Student: The target is ribosomal-protein-alanine N-acetyltransferase from unclassified Hyphomicrobiales.

Target sequence: MRPWRRRAILLRDLRAEDAPALARLHGLAFHRGWGEDEFEQLLAASSSLGEAASFSRGGGLQGFVLSRIAGVEAEILSIVVDPPARRQGVARSLLSRHLDRLRERGVREVFLEVDEGNQPALAFYETFGLKTVGRRRGYYPRSSGGRGGALVLRCDLDG

Starting minibinder: GIAELIIRFRNRKNGEYVAFDFDLEVDDEGDVDDDELDDIARFIIKELSKNISKEEIIDNVRQQLRHVSSKSLRGKLMYVVLKELLEKV

Structure prediction before any mutation:
């Protein structure tokens, strides 16, 4: 197998029936995963925009991205890739397409919050031009019993 | 060195995309070996043909070529993809 050879990634819009799969993926990725009901409400909102990734038509979801749009701003609420599908470009393909869709919707600024200790996510977001613009204290629980901070990242889409 | 390349092709019938995310080894001039470009192009065509018609692939490639430098890695790859598509029945 040549080192560049990776699976093609199929990208489609999120649908309401995806809520169970989103809850499952979210729960694997985060200490406090959101439930099906929360995803159903998010997916029903007209301000929501999201994509799912898979490796084959009809195959299981390998990852997703979900944002909430407010005027010319949007917040990425979650971006998740199933652990076995990591390091295959799924997150990059999702975020690359998602930012284009936000731009098409007239969004000029994108925000997200990320655990300050999550160096892999921070490095990933930097490759898309997301830069730290703030910090929130005590947002993420730590195994030591304390709470860590969240970084607020921002990206301009006008470029 | 390593060059990152993300390419997306739209399927107009359903509005979905087929995406490729490559990490390519490049020489000191930023180029990939010609045989490797051919292999990558054939892989792209093979995967796209599962979901997208030949005519639609050609349209996607032509559109991408309008917005990219012919000297860039993306431009060189898309040109090879186009040439291989136009040489097939």
């Amino acid at each position: 197998m040549r080192p560049w050879r990776r699976r093609a990634i199929l990208l489609r819009d999120l649908r309401a029936e995806d809520a169970p799969a989103l809850a499952r993926l979210h729960g694997l990725a985060f200490h406090r995963g959101w439930g099906e009901d929360e995803f159903e409400q998010l997916l029903a909102a007209s301000s929501s925009l999201g994509e799912a990734a898979s490796f084959s038509r009809g195959g299981g979801l390998q990852g997703f991205v979900l944002s909430r749009i407010a005027g010319v701003e949007a917040e990425i609420l979650s971006i998740v890739v199933d652990p076995p599908a990591r390091r295959q470009g799924v997150a990059r393909s999702l975020l690359s397409r998602h930012l284009d869709r936000l731009r098409e919707r007239g969004v000029r600024e994108v925000f997200l919050e990320v655990d300050e200790g999550n160096q892999p996510a921070l490095a990933f977001y930097e490759t898309f031009g997301l830069k730290t613009v703030g910090r929130r204290r005590g947002y993420y629980p730590r195994s030591s019993g304390g709470r860590g901070g969240a970084l607020v990242l921002r990206c301009d889409l006008d470029g | 060195g390593i060059a990152e390349l993300i390419i997306r092709f739209r399927n107009r019938k359903n509005g979905e995309y087929v995406a490729f995310d490559f990490d390519l080894e490049v020489d000191d001039e930023g180029d990939v070996d010609d045989d490797e470009l051919d292999d990558i192009a054939r892989f792209i065509i093979k995967e796209l043909s599962k979901n997208i018609s030949k005519e639609e692939i050609i349209d996607n490639v032509r559109q991408q070529l309008r917005h990219v430098s012919s000297k860039s890695l993306r431009g060189k790859l898309m040109y090879v993809v186009l040439k291989e598509l136009l040489e097939k029945v």

All structures and binding effects discussed here are computed, with nothing measured.

What happens on changing binder alanine 19 to phenylalanine?

Tutor: Ala19, on strand 2, shares a backbone hydrogen bond with target Ile9 and touches target Leu11. The substitution brings a large predicted loss, with no reliable binding pose. The rigid ring may fit poorly where the backbones pair.

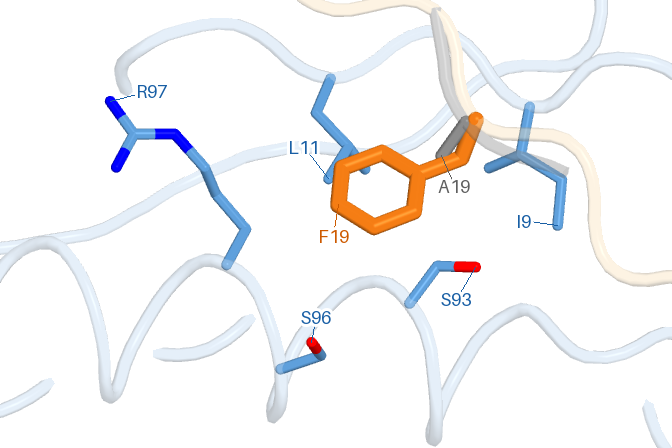
Alanine 19 to phenylalanine near target Ile9 and Leu11, with the old side chain gray, the new orange and target residues blue. Each close-up shows one of several predicted models, with close polar atoms joined by dashes; a bond that most other predictions lack is treated as absent in the text.

Student: And alanine 19 to glutamine?

Tutor: Replacing the same alanine again gives a large predicted loss. The complex is uncertain, but a polar amide may be unwelcome beside target Leu11.

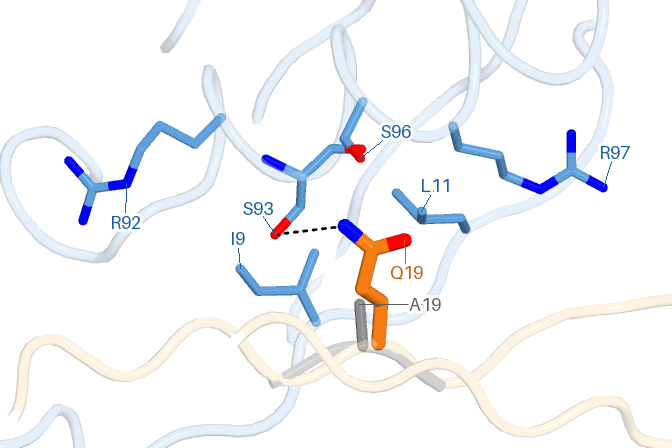
Alanine 19 to glutamine near target Ile9, Leu11 and Ser93.

Student: What about isoleucine 6 to leucine, alanine 19 to proline, aspartate 23 to glycine and glutamate 36 to arginine?

Tutor: Besides Ala19's contacts, Ile6 grazes the target helix, Asp23 forms salt bridges with target Arg6 and Arg92, and Glu36 engages target Arg2 and Trp4. The predicted loss is large, leaving no dependable pose. Proline lacks the backbone hydrogen used in strand pairing, though removing two acids could also matter.

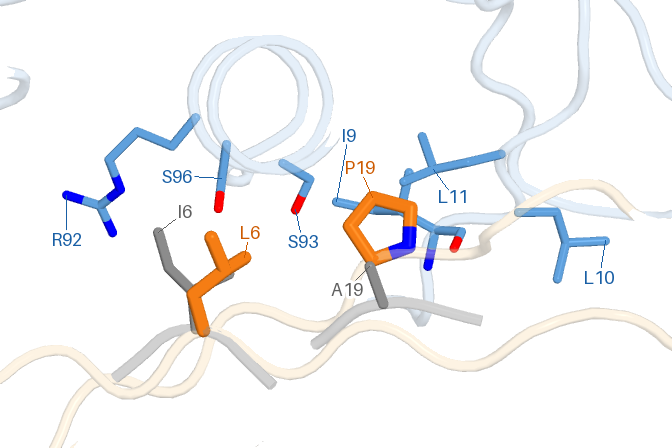
Alanine 19 to proline and isoleucine 6 to leucine, overlaid on the earlier pose near target Ile9 and Arg92.

Student: Aspartate 39 to glutamate, with methionine 78 to lysine?

Tutor: Asp39, on helix 1, pairs with target Arg2, while Met78, on helix 3, has no lasting target contact. This mutant shows a large predicted loss and cannot be placed reliably. The contacts don't explain why.

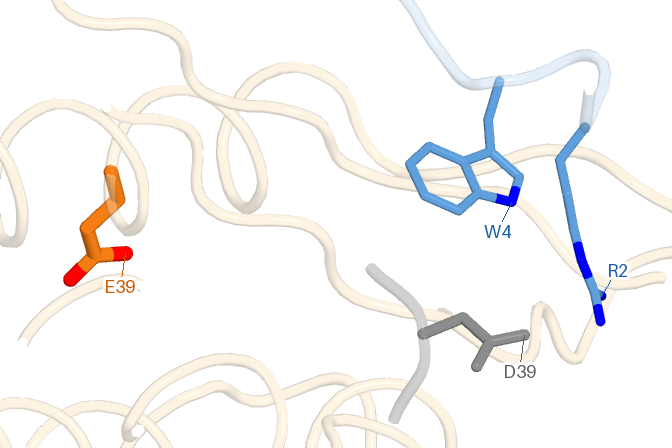
Aspartate 39 to glutamate, overlaid on the earlier pose near target Arg2 and Trp4.

Student: How does asparagine 51 to tyrosine fare?

Tutor: Asn51, on helix 1, only brushes target Leu10 and Arg57. A large predicted gain makes this mutant the running best. Tyrosine rests against both, probably burying more surface, although binder Leu24, Asp39 and Phe43 lose contacts near the target's N-terminus.

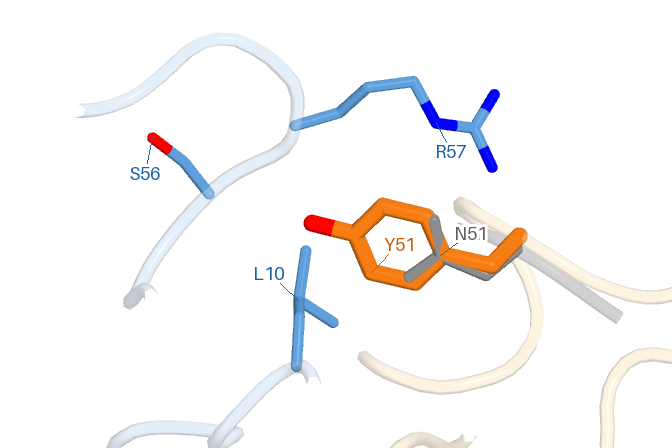
Asparagine 51 to tyrosine near target Leu10 and Arg57.

Student: What of glutamate 16 to alanine, aspartate 21 to glutamate, glutamate 36 to isoleucine and tyrosine 51 to methionine?

Tutor: On the target, Glu16 touches Arg12, Asp21 meets Gly89 and Arg92, Glu36 touches Trp4, and Tyr51 covers Leu10 and Arg57. The result is a large predicted loss without a trustworthy pose. Losing the tyrosine ring may contribute, but its effect isn't isolated.

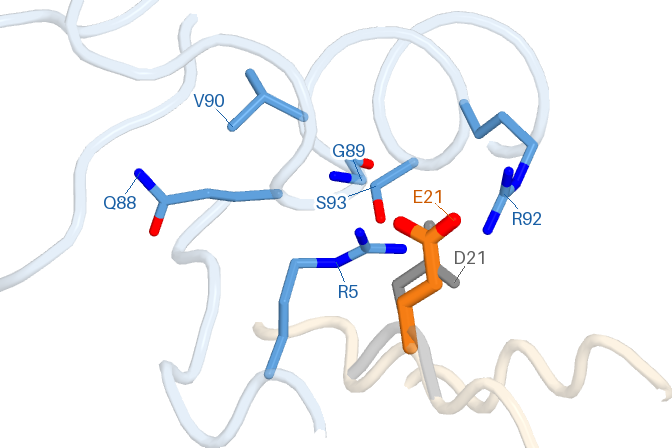
Aspartate 21 to glutamate, overlaid on the earlier pose near target Gly89 and Arg92.

Student: Arginine 8 to glutamine, alanine 19 to leucine, aspartate 21 to proline and glutamate 47 to aspartate?

Tutor: Arg8, on strand 1, hydrogen-bonds to target Ser96, lies against Arg97 and pairs with Asp100. Glu47 touches target Ala8, and Ala19 and Asp21 sit as before. Predicted binding is about unchanged. Gln8 bonds to target Asp100, Pro21 touches target Ile9 and Gly89, and Asp47 bonds to target Ala8's backbone. Leu19 keeps the strand pairing and reaches target Ser93, so a larger residue can fit there, at least in this combination.

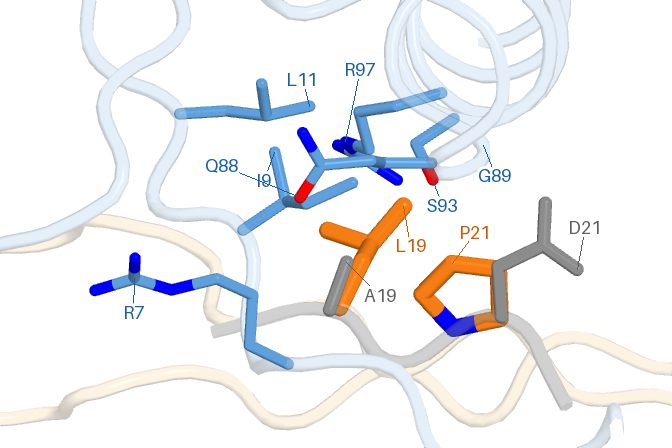
Alanine 19 to leucine and aspartate 21 to proline near target Ile9, Leu11 and Gly89.

Student: And glutamate 4 to isoleucine with phenylalanine 20 to leucine?

Tutor: Glu4 forms a salt bridge with target Arg92, and Phe20 covers target Ala8. Together the substitutions give a predicted loss. Both new residues still touch those partners, but the bridge goes, and Tyr51 leaves target Arg57 as other contacts shift. Either the missing charge or the missing ring could be responsible.

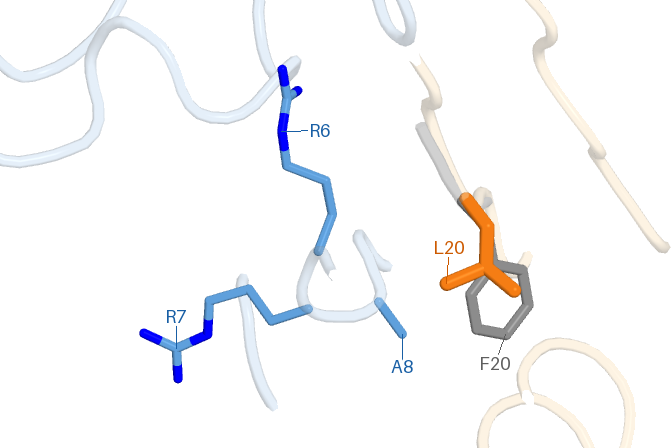
Phenylalanine 20 to leucine near target Ala8.

Student: What does isoleucine 40 to methionine do?

Tutor: Ile40, on helix 1, sits against target Trp4. The prediction stays level. Methionine keeps that contact and binder Leu24 regains its own, suggesting some freedom in nonpolar shape here.

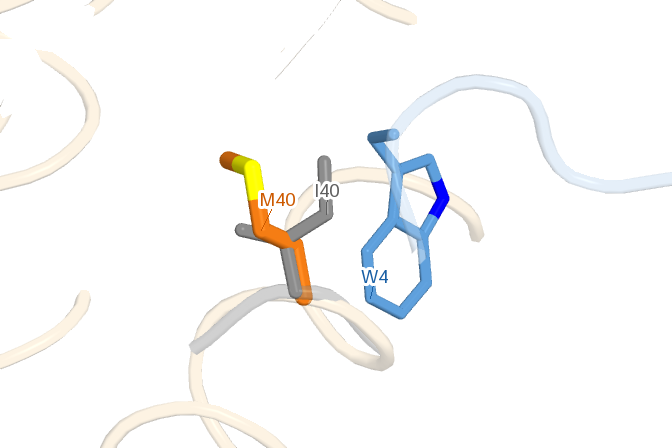
Isoleucine 40 to methionine beside target Trp4.

Student: Glutamate 4 to glycine, arginine 8 to isoleucine, glutamate 36 to lysine and glutamate 47 to arginine?

Tutor: The glutamates contact target Arg92, Trp4 and Ala8 respectively, while Arg8 engages the target helix. A predicted loss follows. Ile8 keeps only target Arg97, and the other three contacts fade or vanish. Added net positive charge probably suits this arginine-rich surface poorly.

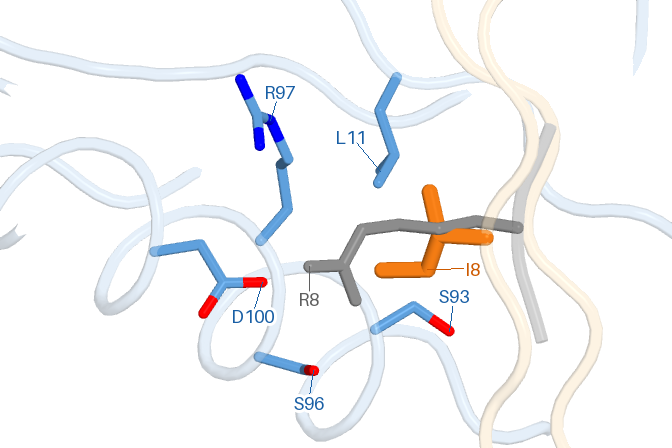
Arginine 8 to isoleucine near target Ser96, Arg97 and Asp100.

Student: How about asparagine 11 to aspartate and phenylalanine 43 to isoleucine?

Tutor: Asn11 skims target Arg57, and Phe43 skims target Arg6. There is no clear predicted change. Asp11 gains a salt bridge to that Arg57, and Ile43 meets target Trp4 and Arg6, so extra contacts need not bring a gain.

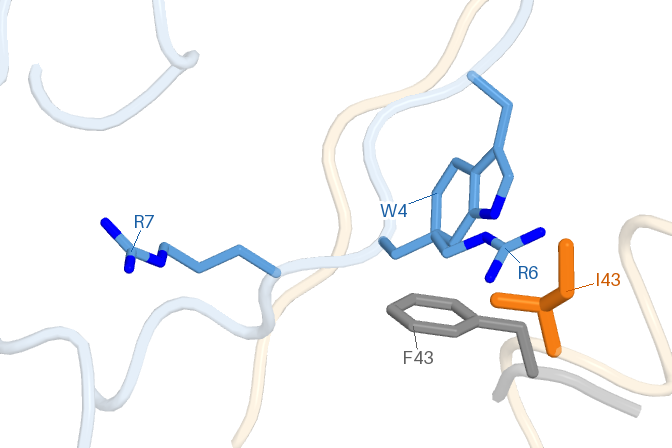
Phenylalanine 43 to isoleucine near target Trp4 and Arg6.

Student: Isoleucine 6 to leucine, tyrosine 17 to alanine, aspartate 21 to glutamine and phenylalanine 22 to glutamate?

Tutor: Ile6 and Asp21 contact target Arg92, Tyr17 pairs backbones with target Leu11 and leans on Arg97, and Phe22 touches target Trp4. This mutant suffers a large predicted loss, with no convincing pose. Stripping two aromatic rings from strand 2 may undermine the interface or the fold.

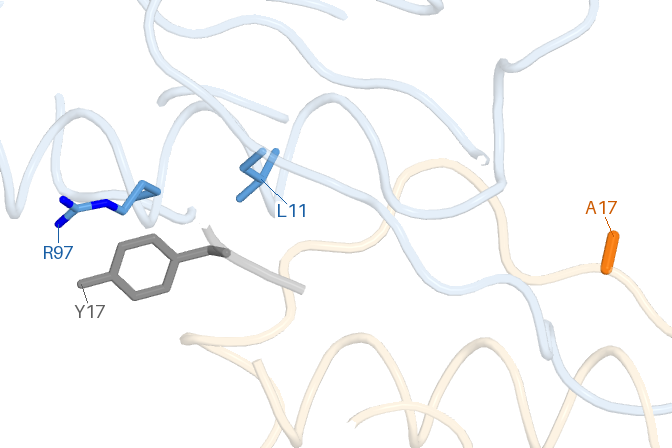
Tyrosine 17 to alanine, overlaid on the earlier pose near target Leu11 and Arg97.

Student: What about arginine 8 to leucine alone?

Tutor: Arg8 bonds to target Ser96 and Asp100 but lies near positive Arg97. Predicted binding holds steady. Leucine keeps just the Arg97 contact, so relief from repulsion may offset the lost bonds.

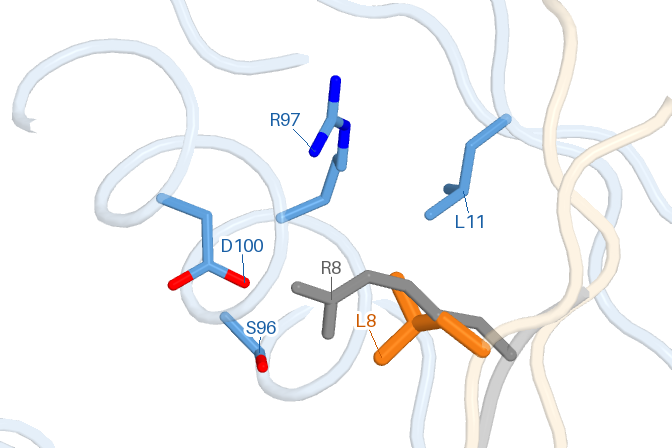
Arginine 8 to leucine near target Arg97 and Asp100.

Student: And tyrosine 17 to phenylalanine?

Tutor: Tyr17 rests on target Leu11 and Arg97. Neither gain nor loss is predicted. Phenylalanine preserves both contacts and the backbone bond, so the hydroxyl seems dispensable.

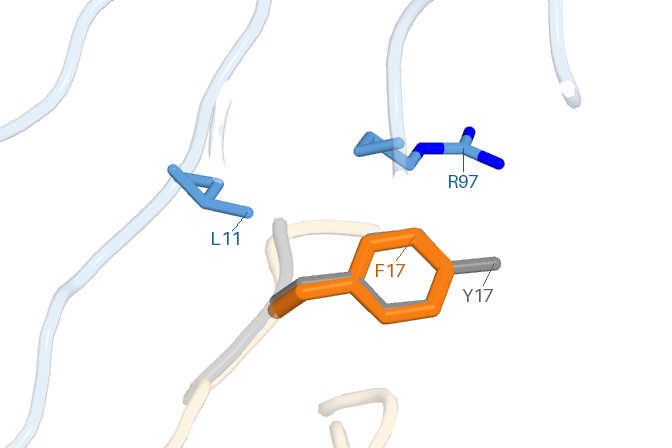
Tyrosine 17 to phenylalanine near target Leu11 and Arg97.

Student: Aspartate 21 to serine, with phenylalanine 22 to leucine?

Tutor: Asp21 touches target Gly89 and pairs with Arg92, while Phe22 meets target Trp4. This is a predicted gain, and both substitutions join Tyr51 in the running best. Ser21 keeps the glycine contact and trades the salt bridge for a hydrogen bond to target Arg6, while Leu22 stays on the tryptophan. Smaller residues may settle better against the target's loops, though neither earns separate credit.

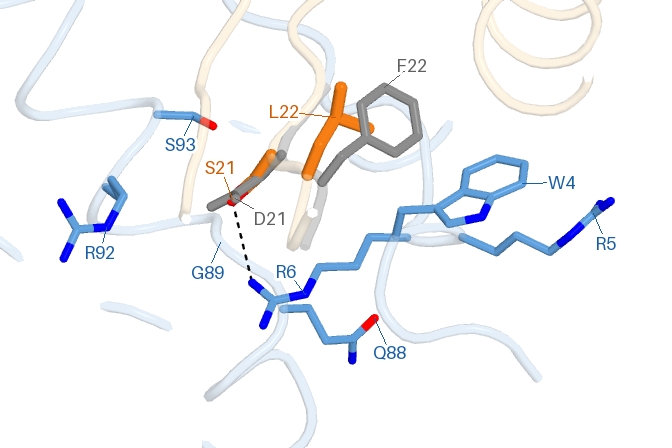
Aspartate 21 to serine and phenylalanine 22 to leucine near target Trp4, Arg6 and Gly89.

Student: What of isoleucine 40 to valine and tyrosine 79 to arginine?

Tutor: Ile40 touches target Trp4, and Tyr79, on helix 3, has no consistent target partner. The prediction is much the same, plausibly because valine still reaches the tryptophan and Arg79 stays off the interface.

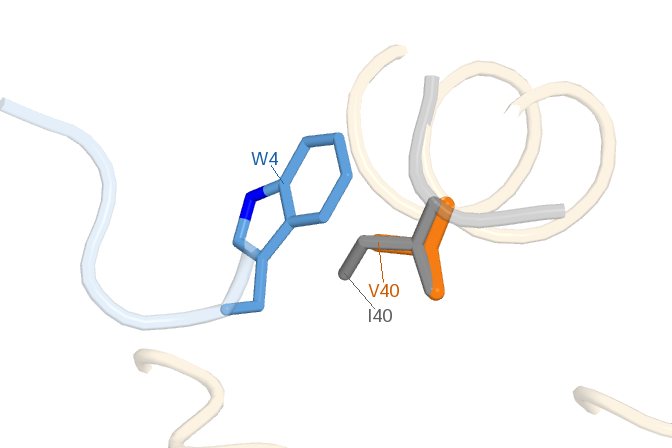
Isoleucine 40 to valine beside target Trp4.

Student: Glutamate 4 to alanine, isoleucine 6 to valine, glutamate 36 to leucine and isoleucine 40 to valine?

Tutor: Glu4 pairs with target Arg92, Ile6 touches target Arg92 and Ser96, and Glu36 and Ile40 meet target Trp4. With a predicted gain, all four enter the running best. Val6, Leu36 and Val40 keep those contacts. Ala4 hardly reaches target Arg92, which now bonds to binder Ser21 and Asp23. That rearrangement may help, as may a more nonpolar neighbor for the tryptophan.

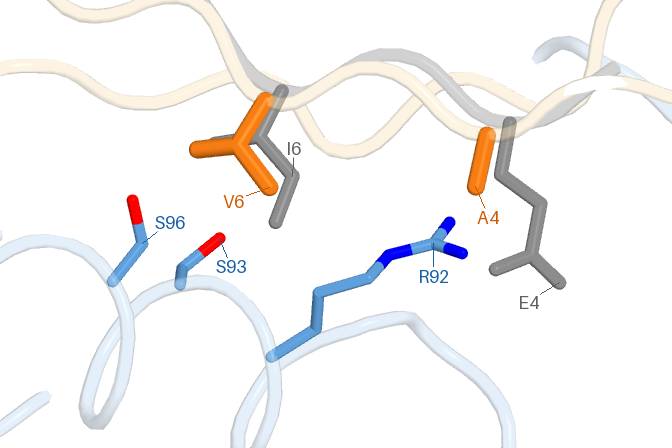
Isoleucine 6 to valine and glutamate 4 to alanine near target Arg92 and Ser96.

Student: And phenylalanine 43 to serine with tyrosine 51 to methionine?

Tutor: Phe43 now lies against target Trp4 and Arg5, and Tyr51 against target Leu10. The pair yields a predicted loss. Ser43 retains only the tryptophan, and Met51 still touches the leucine. Both probably cover less surface than the rings.

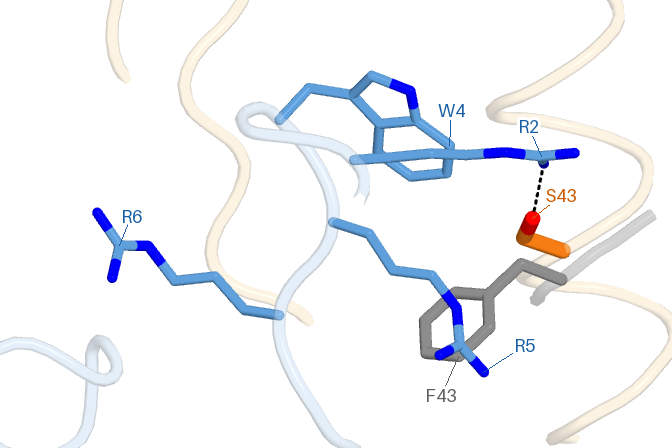
Phenylalanine 43 to serine near target Trp4 and Arg5.

Student: Which design is best overall?

Tutor: The one carrying Ala4, Val6, Ser21, Leu22, Leu36, Val40 and Tyr51, a large predicted gain over the start.

Its sequence: GIAALVIRFRNRKNGEYVAFSLDLEVDDEGDVDDDLLDDVARFIIKELSKYISKEEIIDNVRQQLRHVSSKSLRGKLMYVVLKELLEKV

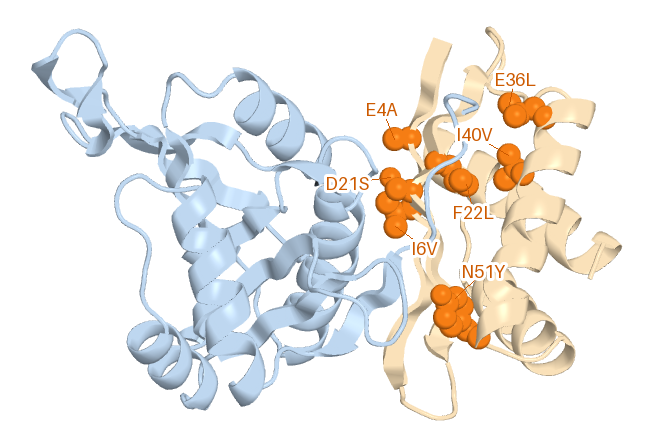
The final complex, with the target pale blue, the binder pale orange and substituted side chains as orange spheres.

Student: So what does this target want from a binder?

Tutor: The predictions favor a strand that pairs with target Leu11 and Ile9 through binder positions 17 and 19, with an aromatic ring at 17 and alanine at 19, where leucine may also fit. They favor tyrosine at 51 over target Leu10, the only gain traced to a single substitution. Around target Trp4, they favor nonpolar residues at 36, 40 and 43, with latitude in shape. Binder Ser21 and Asp23 supply polar partners for target Arg6 and Arg92, while the salt bridge at position 8 appears optional.

They argue against phenylalanine or glutamine at 19. Less certainly, since these substitutions come in groups, they disfavor proline there, removing the rings at 17 or 51, and swapping interface acids for basic residues.